Engineer: The target is the chemotaxis response regulator CheY from Gracilibacillus: MKKTVIIADDSRFMRHWLKQTIEKHHYLVIAEASTGLESIKAYQQHKPDIIILDIIMPKSNGLDALKKIKGLDPCANVIMVSSLATHDNVTRALHHGAKDFIIKPHFHNLIQIMDNIFD

The starting minibinder is: MERLIEITDSVRMALKIKDGRLYLVVELIDGGEVVKRKEVPVPEAYSEEEIFKVMKAKANEIKTYFEGRSPEEIKKAAKMIIEDQQNYIEGLN

Modelled complex:
Amino acid sequence: MKKTVIIADDSRFMRHWLKQTIEKHHYLVIAEASTGLESIKAYQQHKPDIIILDIIMPKSNGLDALKKIKGLDPCANVIMVSSLATHDNVTRALHHGAKDFIIKPHFHNLIQIMDNIFD
Amino acid sequence: MERLIEITDSVRMALKIKDGRLYLVVELIDGGEVVKRKEVPVPEAYSEEEIFKVMKAKANEIKTYFEGRSPEEIKKAAKMIIEDQQNYIEGLN
């Protein structure tokens, strides 16, 4: 059975690219979100095996969405992505329980990170 | 003045200053001609340097995606990119 994934990113282009990348492997994108609030609602509704969450989304901070999702489900597998990696953003994401942090567009490591969650 | 990032033959981004206001300009190019253009004012809370860093990151993402893609895939992606411009600006915290 394929592991299920939610993609949360405000960019339709980026969601298209991530979906293409992920679905070439044994994963299925079951929902997409464009805001932090939408990502939380989608997580609750679908309970995916993984949620990929952008830090910067309209009217919301992805780190806030990370904290809320982990509060609702401490076992949630959240991978953070960002166009801008600062020491502070990476440290905060990992501190709040993200499995890992990826700098766009370096997605060659994304599949390995996802696979490692289920070892 | 203007700071230009030419991403590919198909997509160009620029920062323009008009009357003291900063604008993000994105142009879709097909056959050597601009076929779509969007100018979005940048919120005053963001400095020119902050926006330029984001533009450079976005340009790198677009360049990486376009390498090795068919012309049809590039056209589809470029349409999404220009439609995303409002969200890029609003996504800056």

Analyst: All structures and effects on binding here are computed predictions, not measurements.

Engineer: With the starting design as the template, what do Y65E in helix 1 and M80N in helix 2 do?

Analyst: The mutant ranks far worse. Binder Tyr65 lies against target Phe13 and Trp17 and hydrogen-bonds to Gln20, while binder Met80 covers target Arg12, Phe13 and His16. The smaller polar replacements probably suit this aromatic surface poorly, but no reliable binding mode emerges.

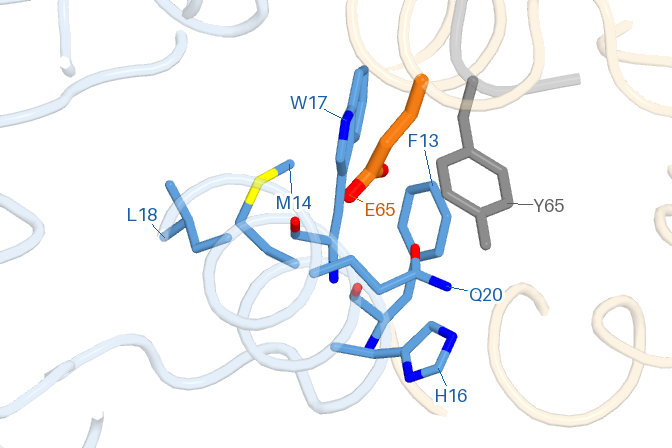
Y65E overlaid on the template's pose, with the old side chain gray, the new one orange, and target residues including Phe13, Trp17 and Gln20 blue. The close-ups each come from a single predicted structure, whose polar contacts are dashed; the discussion ignores those that don't recur across predictions.

Engineer: And Y65E with the loop change R69S?

Analyst: The modelled interaction gets far weaker. Both original side chains hydrogen-bond to target Gln20. Losing those bonds and the tyrosine ring may be responsible, though the mutant's placement is uncertain.

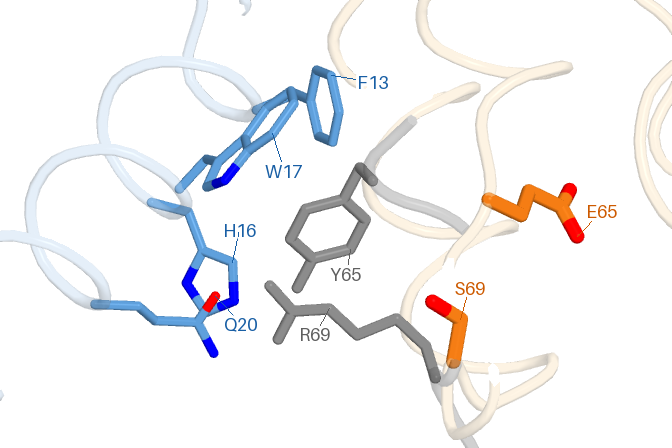
Y65E and R69S overlaid near target Phe13, Trp17 and Gln20.

Engineer: What about K58H, I81H and D84F?

Analyst: That ranks far worse, with no dependable pose. In the template, binder Lys58 hydrogen-bonds to target Ser83, and binder Ile81 touches target Phe13. Binder Asp84 hydrogen-bonds to target Ser11 and the backbone of Arg12 and Phe13. Phenylalanine cannot make those bonds, although any of these changes could contribute.

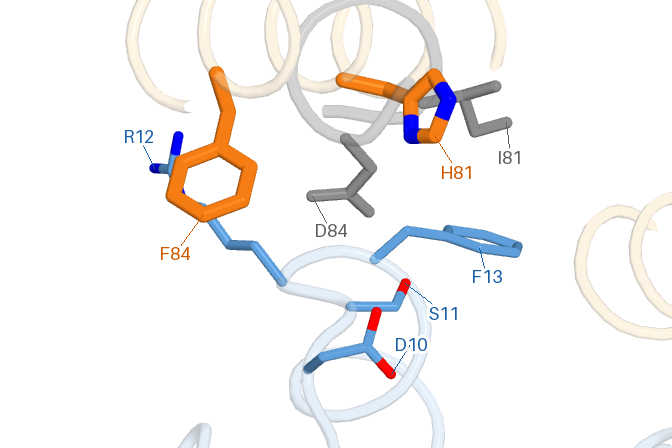
D84F and I81H overlaid near target Ser11, Arg12 and Phe13.

Engineer: How do A57S, D84E and Y88W fare?

Analyst: They rank worse. Binder Ala57 rests on target Ser83, and binder Tyr88 grazes target Asp10. Glutamate keeps the charge at binder position 84 but may be too long for the same hydrogen bonds. The new contacts are too uncertain to tell.

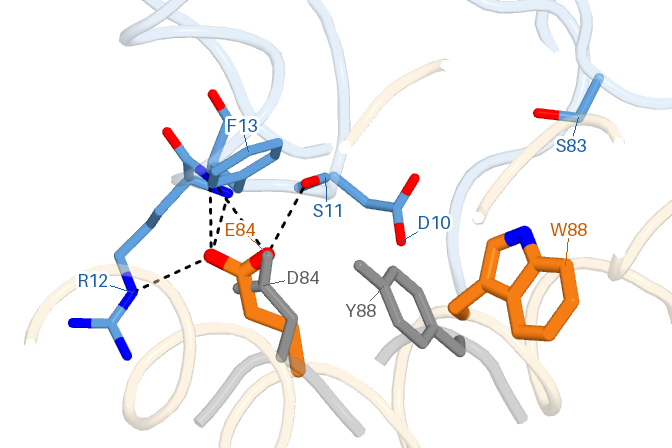
D84E and Y88W with target Asp10, Ser11, Arg12 and Phe13.

Engineer: What does R69F do alone?

Analyst: The modelled interaction gets weaker, and the pose becomes unreliable. Phenylalanine cannot replace the hydrogen bond from binder Arg69 to target Gln20, which may explain the decline.

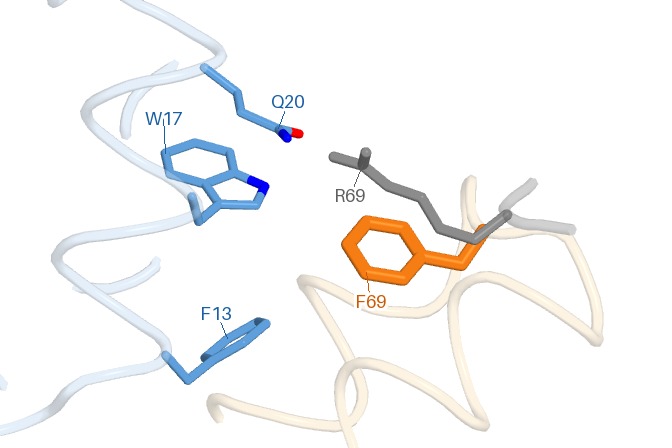
R69F with target Phe13, Trp17 and Gln20.

Engineer: And M80S alone?

Analyst: It ranks far worse. Methionine's long, flexible side chain spans target Arg12, Phe13 and His16. Serine probably leaves that patch uncovered, and the binder has no clear placement.

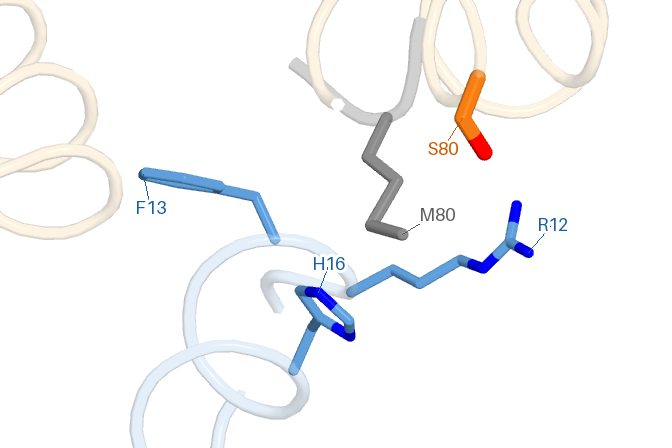
M80S overlaid near target Arg12, Phe13 and His16.

Engineer: What happens with Y65D?

Analyst: The modelled interaction gets much weaker, with no trustworthy pose. A short, charged aspartate seems a poor substitute for a ring against target Phe13 and Trp17, and this change is damaging by itself.

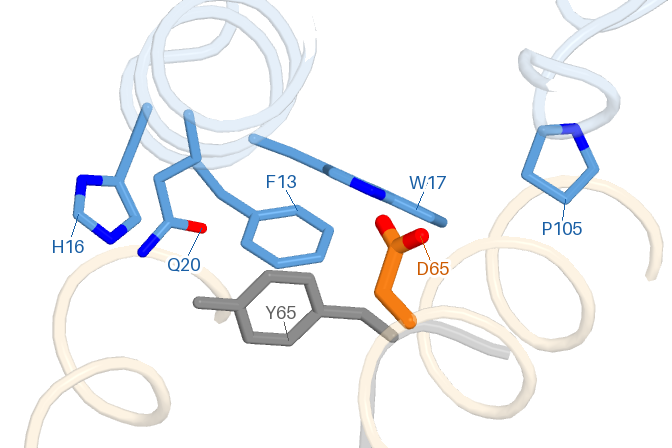
Y65D overlaid near target Phe13, Trp17 and Gln20.

Engineer: How about I62V, in helix 1?

Analyst: It ranks better and becomes the template. Isoleucine only brushes target Phe13, and the smaller valine has no consistent contact here. Elsewhere, binder Lys58 gains a salt bridge to target Asp10. Binder Glu61 gains one to target Lys104 and trades packing on Pro105 for Ser83, while binder Tyr65 and Arg69 lose their bonds to target Gln20. A subtle repositioning of the helix may favor the charge pairs.

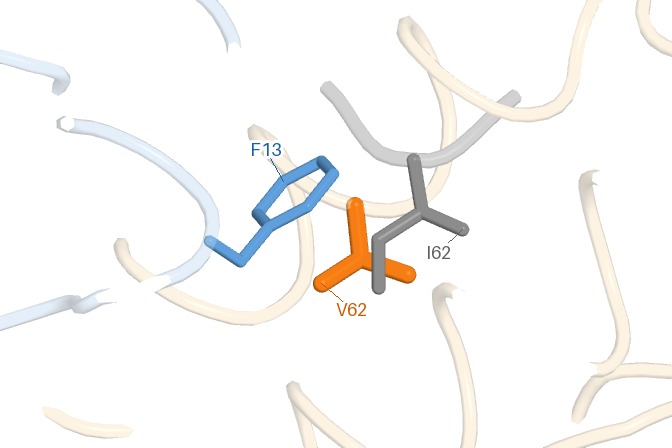
I62V with target Phe13.

Engineer: What do N60H, A77V and I81F give?

Analyst: The modelled interaction gets stronger, so all three join the template. Binder His60 reaches target Pro105, where asparagine had no stable contact. Binder Val77 keeps alanine's contact with target Phe13 using a larger nonpolar group, while binder Phe81 touches that ring more lightly than isoleucine did.

Binder Tyr65 regains its bond to target Gln20, and binder Glu73 gains one to target His16. Packing is lost between binder Glu61 and target Ser83, and between binder Tyr88 and target Met57. No single change can take the credit.

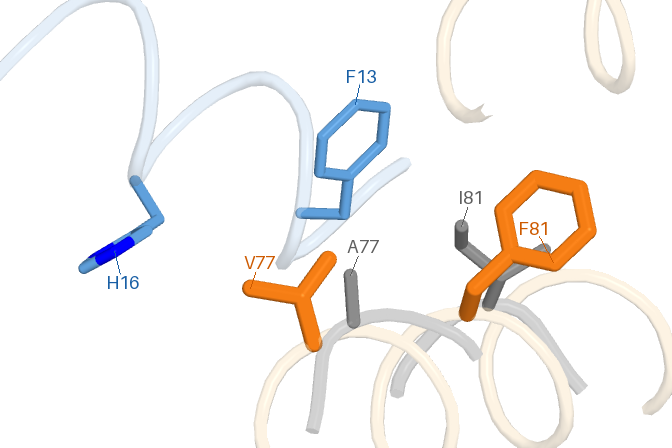
A77V and I81F with target Phe13 and His16.

Engineer: And Y88I, in helix 2?

Analyst: The mutant ranks far worse. In this template, binder Tyr88 lies against target Ile56 and Pro58, whereas isoleucine merely skims target Asp10, probably lacking the ring's reach. Binder Lys58 also comes near the like charge of target Lys104. A new bond from binder Tyr65 to target His16 does not compensate.

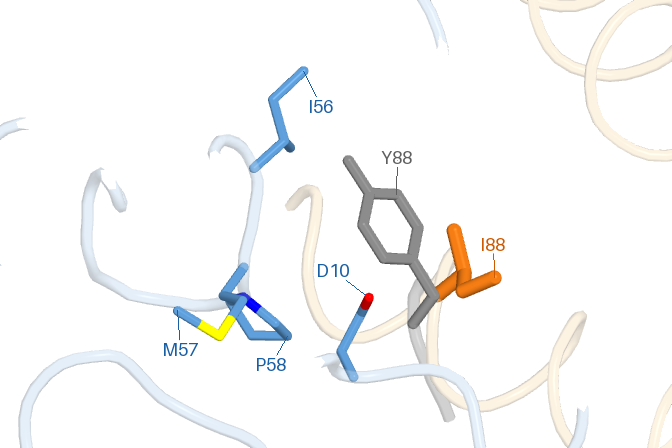
Y88I with target Asp10, Ile56, Met57 and Pro58.

Engineer: What about K76I with Y88G?

Analyst: The modelled interaction gets far weaker, and the pose is unresolved. Binder Lys76 has only a glancing contact with target His16. Glycine removes the ring that meets target Ile56 and Pro58 and may also loosen the binder's helix.

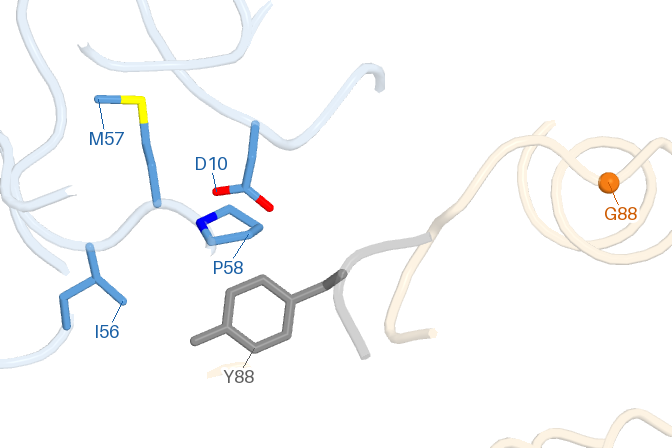
Y88G overlaid near target Ile56, Met57 and Pro58.

Engineer: How do K58F, Y65W and N93S compare?

Analyst: They rank far worse, with no convincing placement. Phenylalanine cannot keep the salt bridge to target Asp10, and tryptophan may be too bulky beside target Phe13 and Trp17. Binder Asn93 bonds to target Lys59 through its backbone, which serine could in principle preserve.

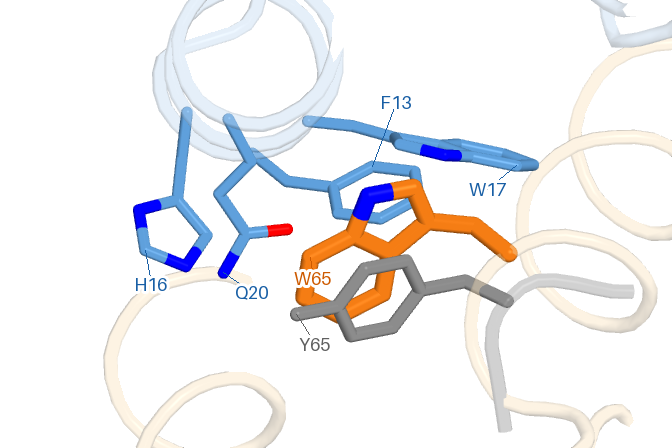
Y65W overlaid near target Phe13, Trp17 and Gln20.

Engineer: And Y65I, V77I and D84H?

Analyst: The modelled interaction gets much weaker. The binder loses its ring beside target Trp17 and its carboxylate at target Ser11, while adding bulk near target Phe13. The effects cannot be separated, and the new contacts are uncertain.

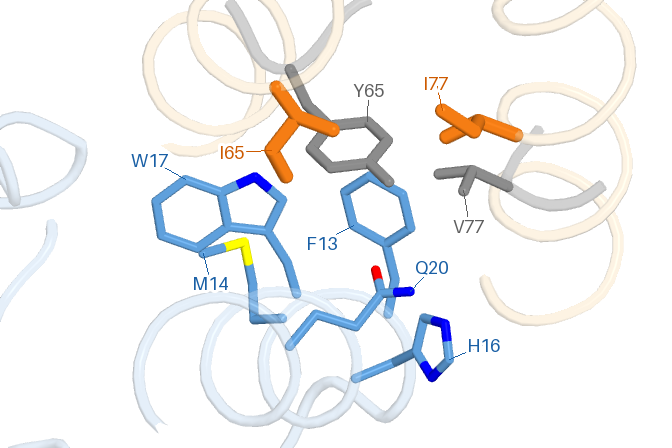
Y65I and V77I with target Phe13, His16 and Trp17.

Engineer: What comes of M80W with D84W?

Analyst: That pair ranks far worse and yields no reliable pose. Both original residues fit against target Arg12 and Phe13. Two large rings probably crowd that spot, and tryptophan cannot accept hydrogen bonds as aspartate does.

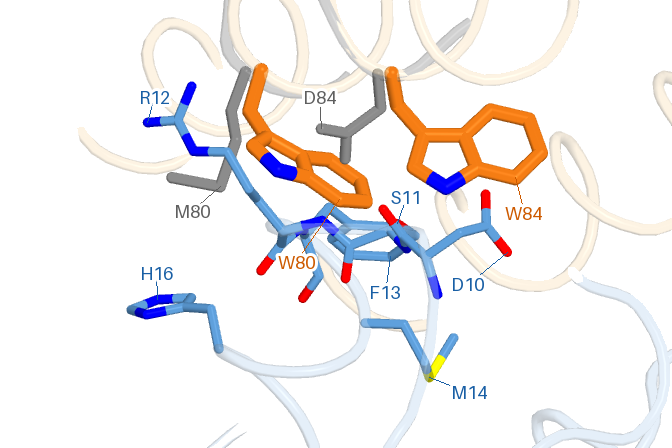
D84W and M80W overlaid near target Ser11, Arg12, Phe13 and His16.

Engineer: How about R69I and M80F?

Analyst: The modelled interaction gets far weaker. Binder Arg69 only brushes target Trp17 and Gln20 in this template. A rigid phenylalanine may follow target Arg12, Phe13 and His16 less well than methionine, but there is no dependable pose to confirm it.

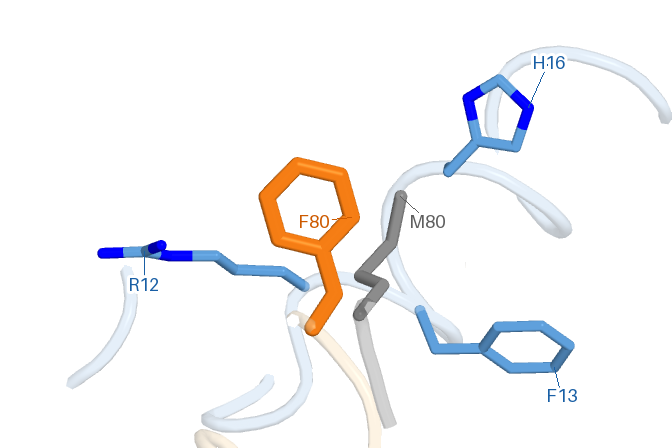
M80F with target Arg12, Phe13 and His16.

Engineer: What do V54W, Y65F and D84N do?

Analyst: Together they rank far worse, leaving the placement unclear. Tryptophan adds bulk where binder Val54 grazes target Leu84. Phenylalanine lacks the hydroxyl for target Gln20, and asparagine removes a charge that probably suits the backbone of target Arg12 and Phe13. Any of these could matter.

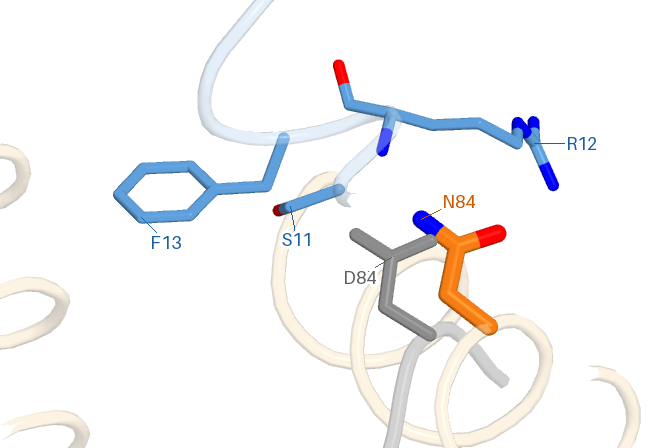
D84N overlaid near target Ser11, Arg12 and Phe13.

Engineer: And A57N, V77I and G91T?

Analyst: The modelled interaction gets much weaker, without a clear pose. Each change enlarges a binder residue: Ala57 against target Ser83 and Leu84, Val77 against target Phe13, and Gly91 close to target Pro58 and Lys59. Crowding is a plausible cause.

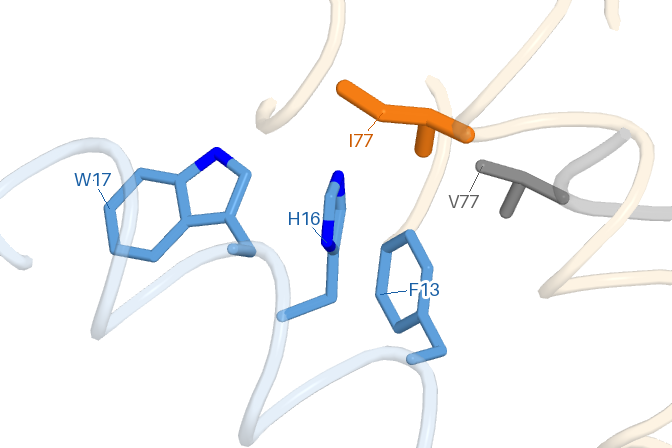
V77I with target Phe13, His16 and Trp17.

Engineer: What about I7E in strand 1 and M55Q in helix 1?

Analyst: This mutant ranks far better and becomes the template. Neither position has a consistent target contact before or after. Binder Tyr65 gains a hydrogen bond to target His16, but the contacts do not explain so large a gain.

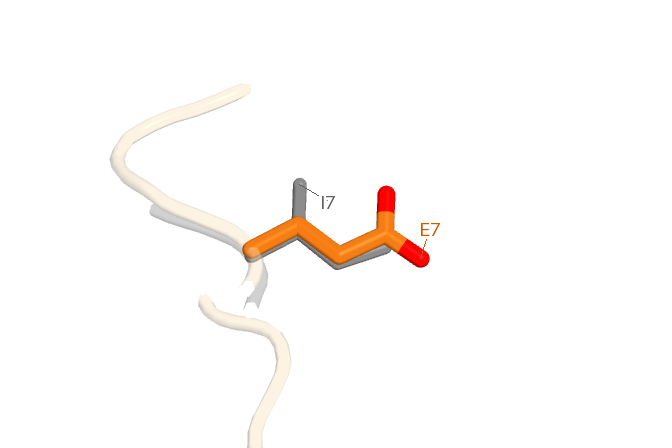
I7E, with no target residue close enough to draw.

Engineer: And Y65K?

Analyst: It ranks far worse, with no reliable placement. Binder Tyr65 now combines packing against target Phe13 and Trp17 with bonds to His16 and Gln20. A flexible, charged lysine probably cannot do both jobs.

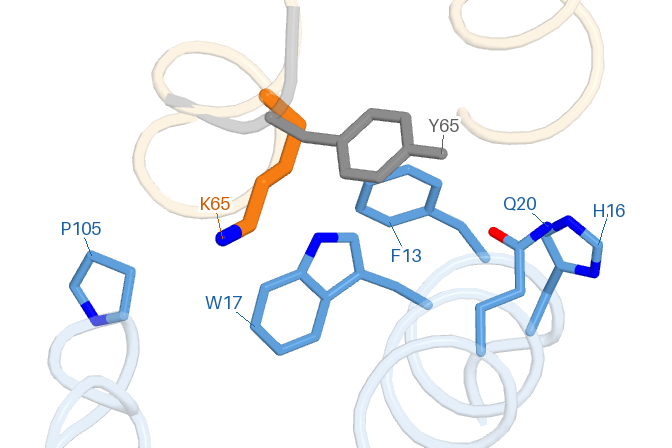
Y65K with target Phe13, His16, Trp17 and Gln20.

Engineer: Which design ranks best overall?

Analyst: The one carrying I7E, M55Q, N60H, I62V, A77V and I81F, which ranks far better than the start and has a confidently predicted interface: MERLIEETDSVRMALKIKDGRLYLVVELIDGGEVVKRKEVPVPEAYSEEEIFKVQKAKAHEVKTYFEGRSPEEIKKVAKMFIEDQQNYIEGLN

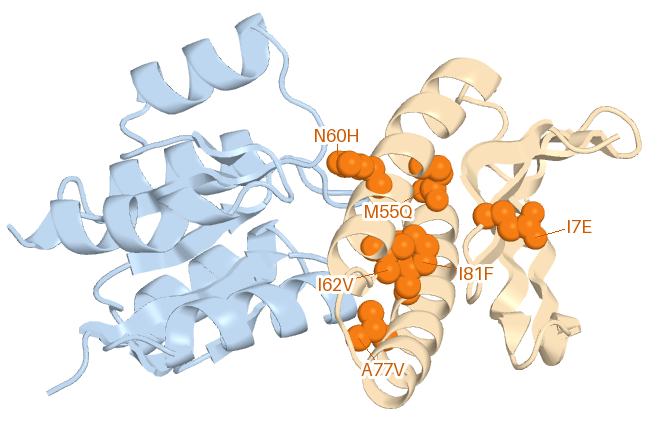
The whole final complex, with the target pale blue, the binder pale orange and side chains that differ from the start as orange spheres.

Engineer: What does this target want from a binder?

Analyst: The predictions favor nonpolar cover for target Phe13, supplied in the final complex by binder Val62, Tyr65, Val77, Met80 and Phe81. Single changes give the clearest support to three binder residues: Tyr65 for aromatic packing and hydrogen bonds, Met80 for flexible reach, and Tyr88 for a ring against target Ile56 and Pro58.

They also favor a short carboxylate at binder position 84, facing target Ser11 and the neighboring backbone, though that evidence comes only from combined changes. Around these, binder Glu83 pairs with target Arg12, binder Glu61 bonds to target Ser83, and binder His60 meets target Pro105.

Mutants rank worse with charged residues at binder position 65, small polar ones at 80, or shorter side chains at 88. Extra bulk at binder positions 57, 80 and 84 also looks risky, although it is never isolated. The predicted gains come from keeping the central contacts while adjusting residues beside them or outside the interface.